Side-chain preferences of a nanobody against a DUF86 domain-containing protein

The target, a DUF86 domain-containing protein from the Rhizobium/Agrobacterium group: MTTQGPVYYLDRMQKAADEACLFVRGMNGAAFAGNKLVQSAVAYSLCVIGAAAVELLEKHPEFEPEHPEVRWNELRDMGKRLLFDEASMGVEDLWTAVAHAVPELLSQLEAIRHWRAEGE

The starting nanobody (VHH): QLQLVESGGGLVQAGGSMRLSCAASGTIDDYIMGWHRQAPGKQRELVARILDKLTAYDDSVKGRFTISRDNTKNTVYLQMNSLKVEDTAVYYCAAVLFSLKRGLSPKTYWGQGTQVTVSS

In silico complex, binder last:
Amino acid sequence: MTTQGPVYYLDRMQKAADEACLFVRGMNGAAFAGNKLVQSAVAYSLCVIGAAAVELLEKHPEFEPEHPEVRWNELRDMGKRLLFDEASMGVEDLWTAVAHAVPELLSQLEAIRHWRAEGE
Amino acid sequence: QLQLVESGGGLVQAGGSMRLSCAASGTIDDYIMGWHRQAPGKQRELVARILDKLTAYDDSVKGRFTISRDNTKNTVYLQMNSLKVEDTAVYYCAAVLFSLKRGLSPKTYWGQGTQVTVSS
């Protein structure tokens, strides 16, 4: 089994979040609602984010109480829902996730990296 | 051209347990792996999926079935406990590759299925 530190999973989350933002760059909610290929790409990115969060907290359970600003339960829950059924989230909720929750996560991930660098 | 071969099916009494295996002809590291089932006269339905450590289940099997994977053996498992007559079906392994290098179009591979029969 490969042993990975927290940075590996944080980088996976950040990469998937960055890609999701790229897929919707220049879109509004109406354009997103009319583009099923982009919707599927976003749903996949959210699955990857959720999967990385699950593994991070399984291997480093202390990370969750150390970084309570991140909505860990929501990330894992959303990934689990979309993994089973992409249609389990309405297109409006999916848009809210990629347009608001993902940028918020990116900001939080950047802050975590600065915090860790300063405390090291 | 990933090939999937299911095994482990058979006859089991209600309340019993059974473990299905799905052996892949190549690496499954980047695949969303899943189990579907098709009961006589019914549509094929998703039972469970797994991406890394993230798992998702149909409500009818939650708490009774567990999907897992061993990437070193390129194998996915479905542990089925507390089996019911209504779990009787042909069970199919599925692998979905959503590769950003291949654009946004996913590719799905299917096994040939294994019969599970639950008797009262």

The site was mostly helical. At its centre, binder I32 in CDR1 and R49, L51 and L54 in CDR2 covered a patch including target Y44, C47, V48, A51 and L83. Binder D52 and K53 lay near target E55, while binder L46, A56 and D58 met the target loop residue F84. From CDR3, F98 rested against target S40, A41 and Y44, and L100 and L104 reached target F23.

Structures and outcomes were all computed, not measured, with effects on binding inferred from the modelled interfaces. Numbering runs sequentially along each chain and follows no antibody scheme. All mutations were in the binder, and each variant was built on and compared with the reference, the best design up to that point.

1. D52G with P106L performed on a par with the starting design in silico. Binder D52 had formed a salt bridge with target R12 but also sat near the like charge of target E55. Glycine gave up both, so the effects may have cancelled. Binder L106 only grazed target L37, and D30 gained a backbone hydrogen bond to target Y44.

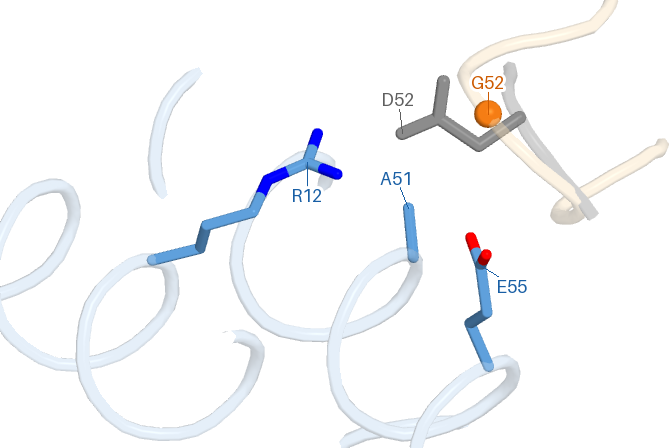
D52G beside target R12, A51 and E55, with the old side chain in gray, the new residue in orange and the target's residues in blue. The close-ups each come from a single predicted structure, whose polar contacts are dashed; the description keeps to bonds found in a majority of the models.

2. Y31W, F98A and P106L together left predicted affinity about unchanged. Binder position 31 made no lasting contact with either side chain. A98 still met target A41 and Y44 but lost S40, while binder D30 gained bonds to target R12 and Y44, and L100 reached target L22. These gains may have offset removal of the ring.

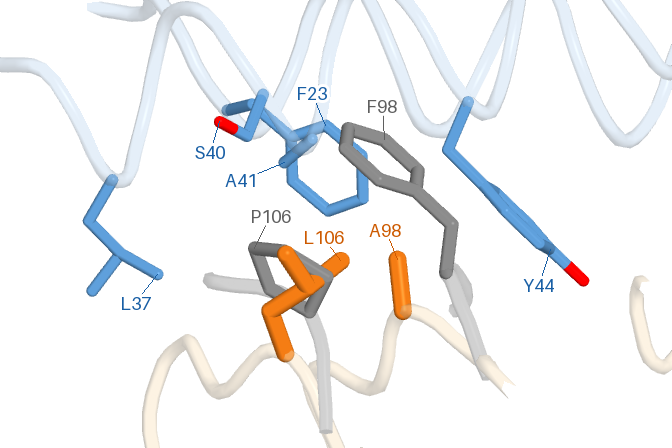
F98A and P106L with target F23, L37, S40, A41 and Y44, the old binder overlaid on the new pose.

3. The variant carrying L51N, L104M and S105L underperformed severely in silico and could not be placed reliably on the target. Binder L51 had nestled against target C47, V48 and A51, a nonpolar patch that probably suits an amide poorly. The two CDR3 mutations, both near target L37, may also have contributed.

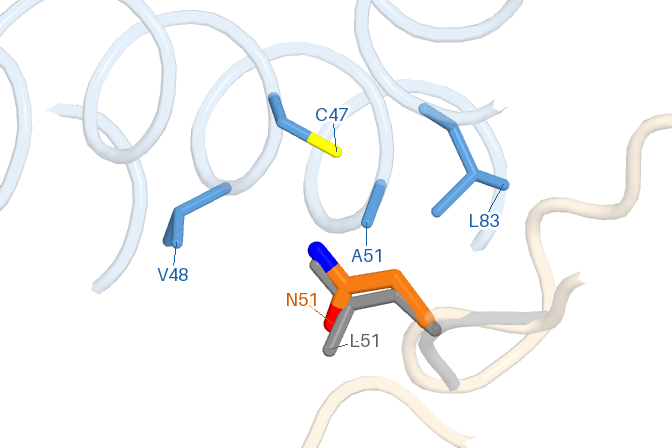
L51N with target C47, V48, A51 and L83.

4. L54G alone was expected to reduce affinity greatly. The leucine had spanned two helical stretches of the target, touching G50 and A51 on one and G79, K80 and L83 on the other. Glycine has no side chain to fill that space, which may be why no dependable complex emerged.

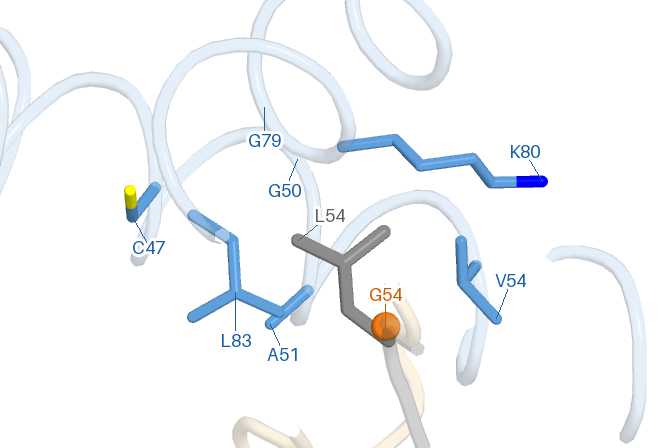
L54G overlaid on the earlier pose, among target residues including G50, A51, G79, K80 and L83.

5. Combining L51S, Y57K and F98W gave a variant that underperformed by a wide margin in silico, and its binding mode was uncertain. Binder Y57 had only brushed target F84. Serine may have left the patch around target V48 uncovered, or tryptophan may have crowded target Y44, but the effects could not be separated.

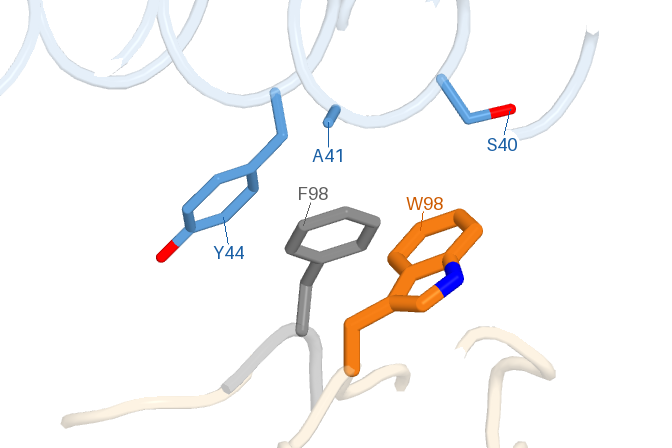
F98W overlaid on the earlier pose, with target S40, A41 and Y44.

6. A large reduction in affinity was predicted for R49Y. The arginine had lain against target L83 and hydrogen bonded to its backbone. A rigid aromatic side chain probably could not reproduce that reach and geometry, although there was no trustworthy pose in which to check.

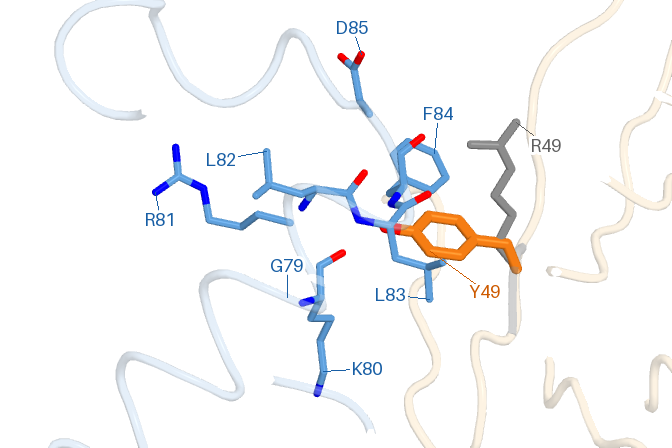
R49Y overlaid on the earlier pose, beside target G79 through D85.

7. L54D underperformed heavily in silico, with no well-defined placement on the target. Aspartate put a short, charged group where leucine had covered target G50, A51 and L83. Burying a carboxylate is costly, and nearby target K80 apparently did not compensate.

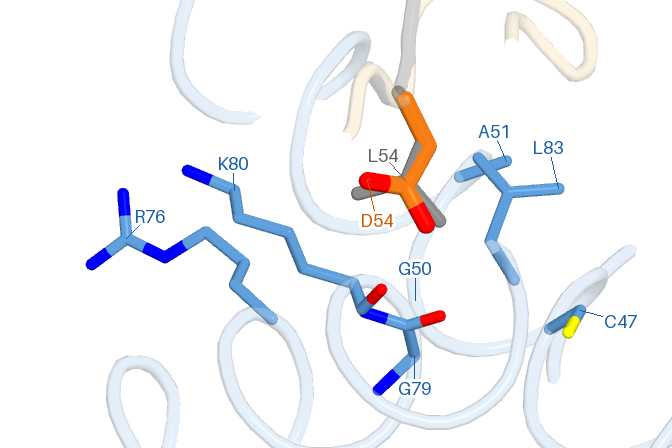
L54D overlaid on the earlier pose, among target residues including A51, R76, K80 and L83.

8. L51E was expected to reduce affinity sharply, and the complex could not be modelled with confidence. This single mutation isolated binder position 51, suggesting that target C47, V48 and A51 needed a hydrophobic partner. The earlier variants containing N51 and S51 fitted that reading.

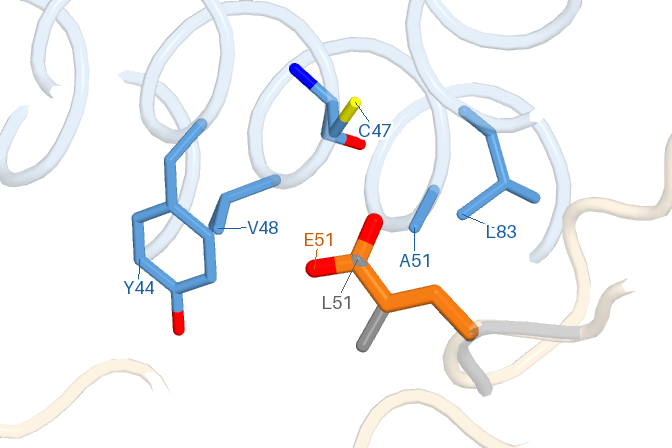
L51E overlaid on the earlier pose, with target Y44, C47, V48, A51 and L83.

9. D52G, L97R and K101D together outperformed the starting design in silico and formed the new reference. Unlike L97, binder R97 lay against target Y44, and arginine is well suited to aromatic rings. Binder D30 also gained a backbone hydrogen bond to that tyrosine, while G52 and D101 made no persistent contacts. Because D52G had brought no gain in variant 1, the CDR3 mutations were plausible contributors, though neither was isolated.

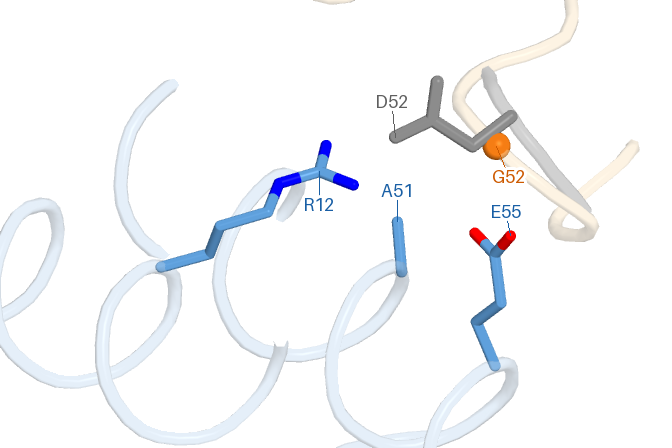
D52G with target R12, A51 and E55.

10. With D30F, I50M and F98I, the design greatly underperformed the new reference in silico. Binder F30 kept the backbone hydrogen bond to target Y44, M50 remained at the fringe of target L83, and I98 lost target S40 but retained A41 and Y44. These small contact changes did not explain so large a drop.

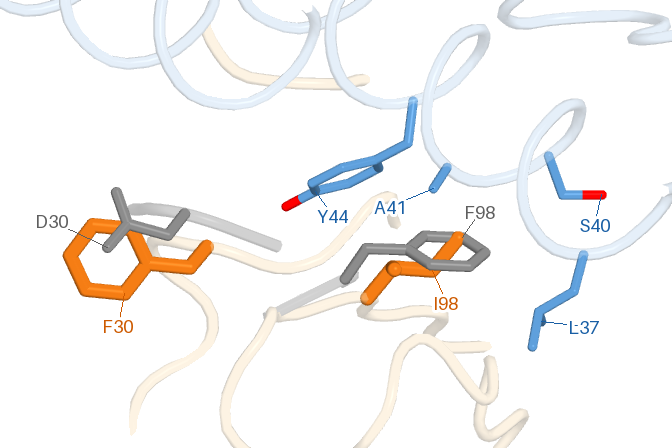
F98I and D30F with target L37, S40, A41 and Y44.

11. D30N with Y31W was expected to reduce affinity. The contacts offered no clear cause: binder N30 kept the backbone bond to target Y44, and W31, like Y31, had no stable partner. Both this variant and the previous one removed a negative charge near target R12, so weaker electrostatic attraction was a possibility.

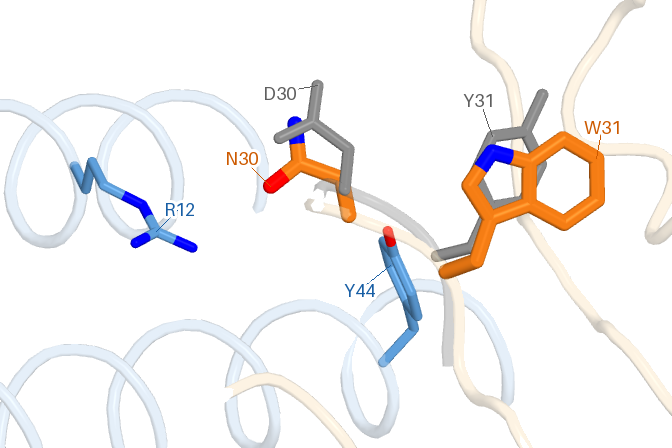
D30N and Y31W with target R12 and Y44.

12. R49K, L54W and L100R roughly matched the reference in silico and were not kept. Binder K49 preserved the hydrogen bond to the target L83 backbone, W54 spread further to touch target G50, V54, R76 and L83, and R100 bonded to the target L22 backbone. Binder D29 and D30 added contacts too. However, L46 and D58 left target F84, and A56 left target L83, perhaps cancelling the gains.

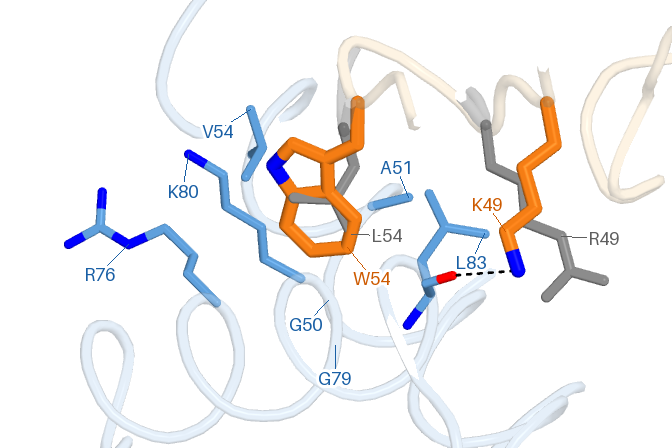
L54W and R49K with target G50, A51, V54, R76, G79, K80 and L83.

13. D58N was expected to enhance affinity and was carried forward. Packing did not account for this, since binder N58 only skimmed target F84, which D58 had pressed against, and binder L46 lost that contact as well. A neutral amide may simply be easier than a carboxylate to accommodate beside a phenyl ring.

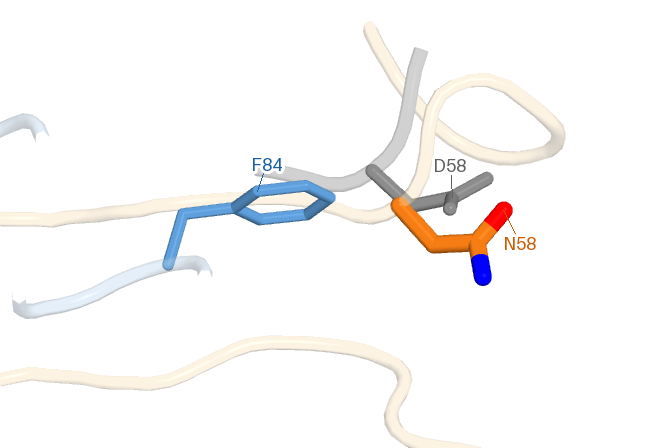
D58N beside target F84.

14. K53E paired with the reversion R97L underperformed drastically in silico. Binder K53 had made a salt bridge with target E58, whereas glutamate faced the like charges of target E55 and E58. Binder L97 also gave up most of the contact with target Y44. Both repulsion and lost packing were likely contributors.

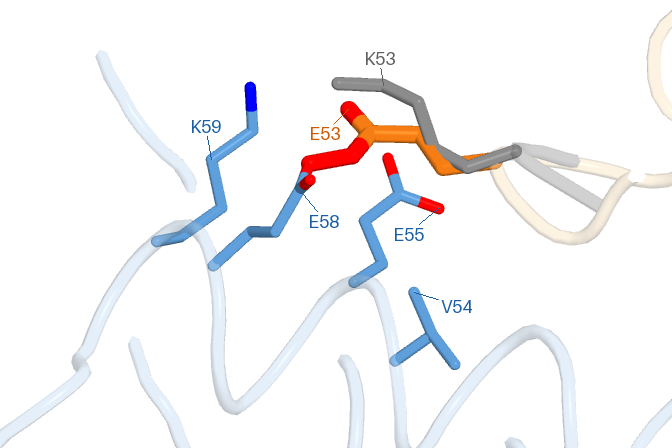
K53E with target V54, E55, E58 and K59.

15. F98Y with L100S outperformed the reference in silico and replaced it. Binder Y98 retained target S40, A41 and Y44 while exchanging L37 for F23. Binder S100 left F23, stayed against target L22 and formed hydrogen bonds to target E19, including through the backbone. A small hydroxyl donor plausibly suited this acidic edge, but the gain could be assigned only to the pair.

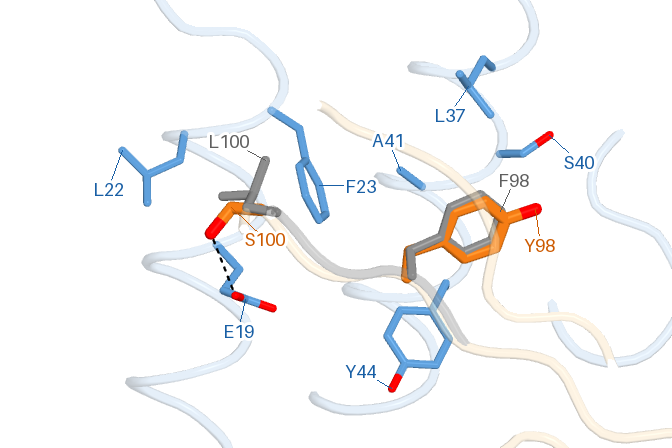
F98Y and L100S with target E19, L22, F23, L37, S40, A41 and Y44.

16. Reduced affinity was expected from S99L with L104M. Binder position 99 remained marginal to target E19 and F23, while M104 kept target F23, V38 and A41 but lost L37. Branched leucine may have fitted this patch better than methionine, although a cost from S99L could not be excluded.

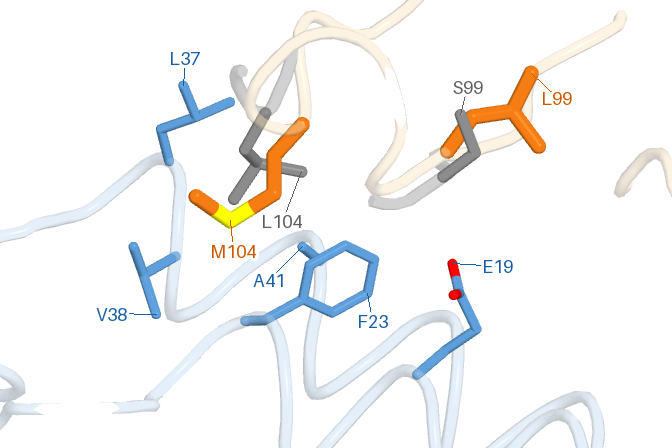
L104M and S99L with target E19, F23, L37, V38 and A41.

The best design was variant 15, carrying D52G, D58N, L97R, F98Y, L100S and K101D. It far outperformed the starting nanobody in silico, and its interface was predicted with confidence.

Its sequence: QLQLVESGGGLVQAGGSMRLSCAASGTIDDYIMGWHRQAPGKQRELVARILGKLTAYNDSVKGRFTISRDNTKNTVYLQMNSLKVEDTAVYYCAAVRYSSDRGLSPKTYWGQGTQVTVSS

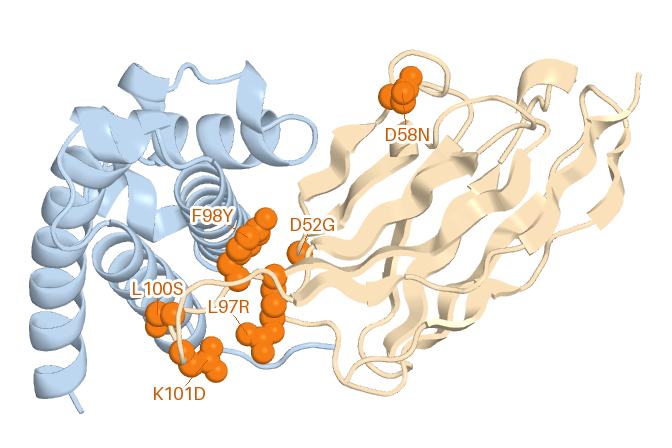
The whole final complex, with the target in pale blue, the binder in pale orange and the side chains that differ from the start as orange spheres.

At the centre of this site, the predictions favored hydrophobic binder residues: leucine at 51 against target C47, V48 and A51, and a bulky nonpolar side chain at 54 between target A51 and K80. They also favored a long, flexible donor at binder 49 for the target L83 backbone. Tryptophan at 54 and lysine at 49 were tolerated within one combination, and neutral N58 was preferred to aspartate beside target F84.

Around that core, where the evidence came from combined mutations, the favored binder had D30 near target R12, K53 facing target E55 and E58, R97 and Y98 on target Y44, S100 bonding to target E19, and L104 over target F23, L37, V38 and A41. The predictions argued most strongly against polar or charged residues at binder 51, glycine or aspartate at 54 and tyrosine at 49, and, less certainly, against an acidic residue at 53 or loss of the one at 30.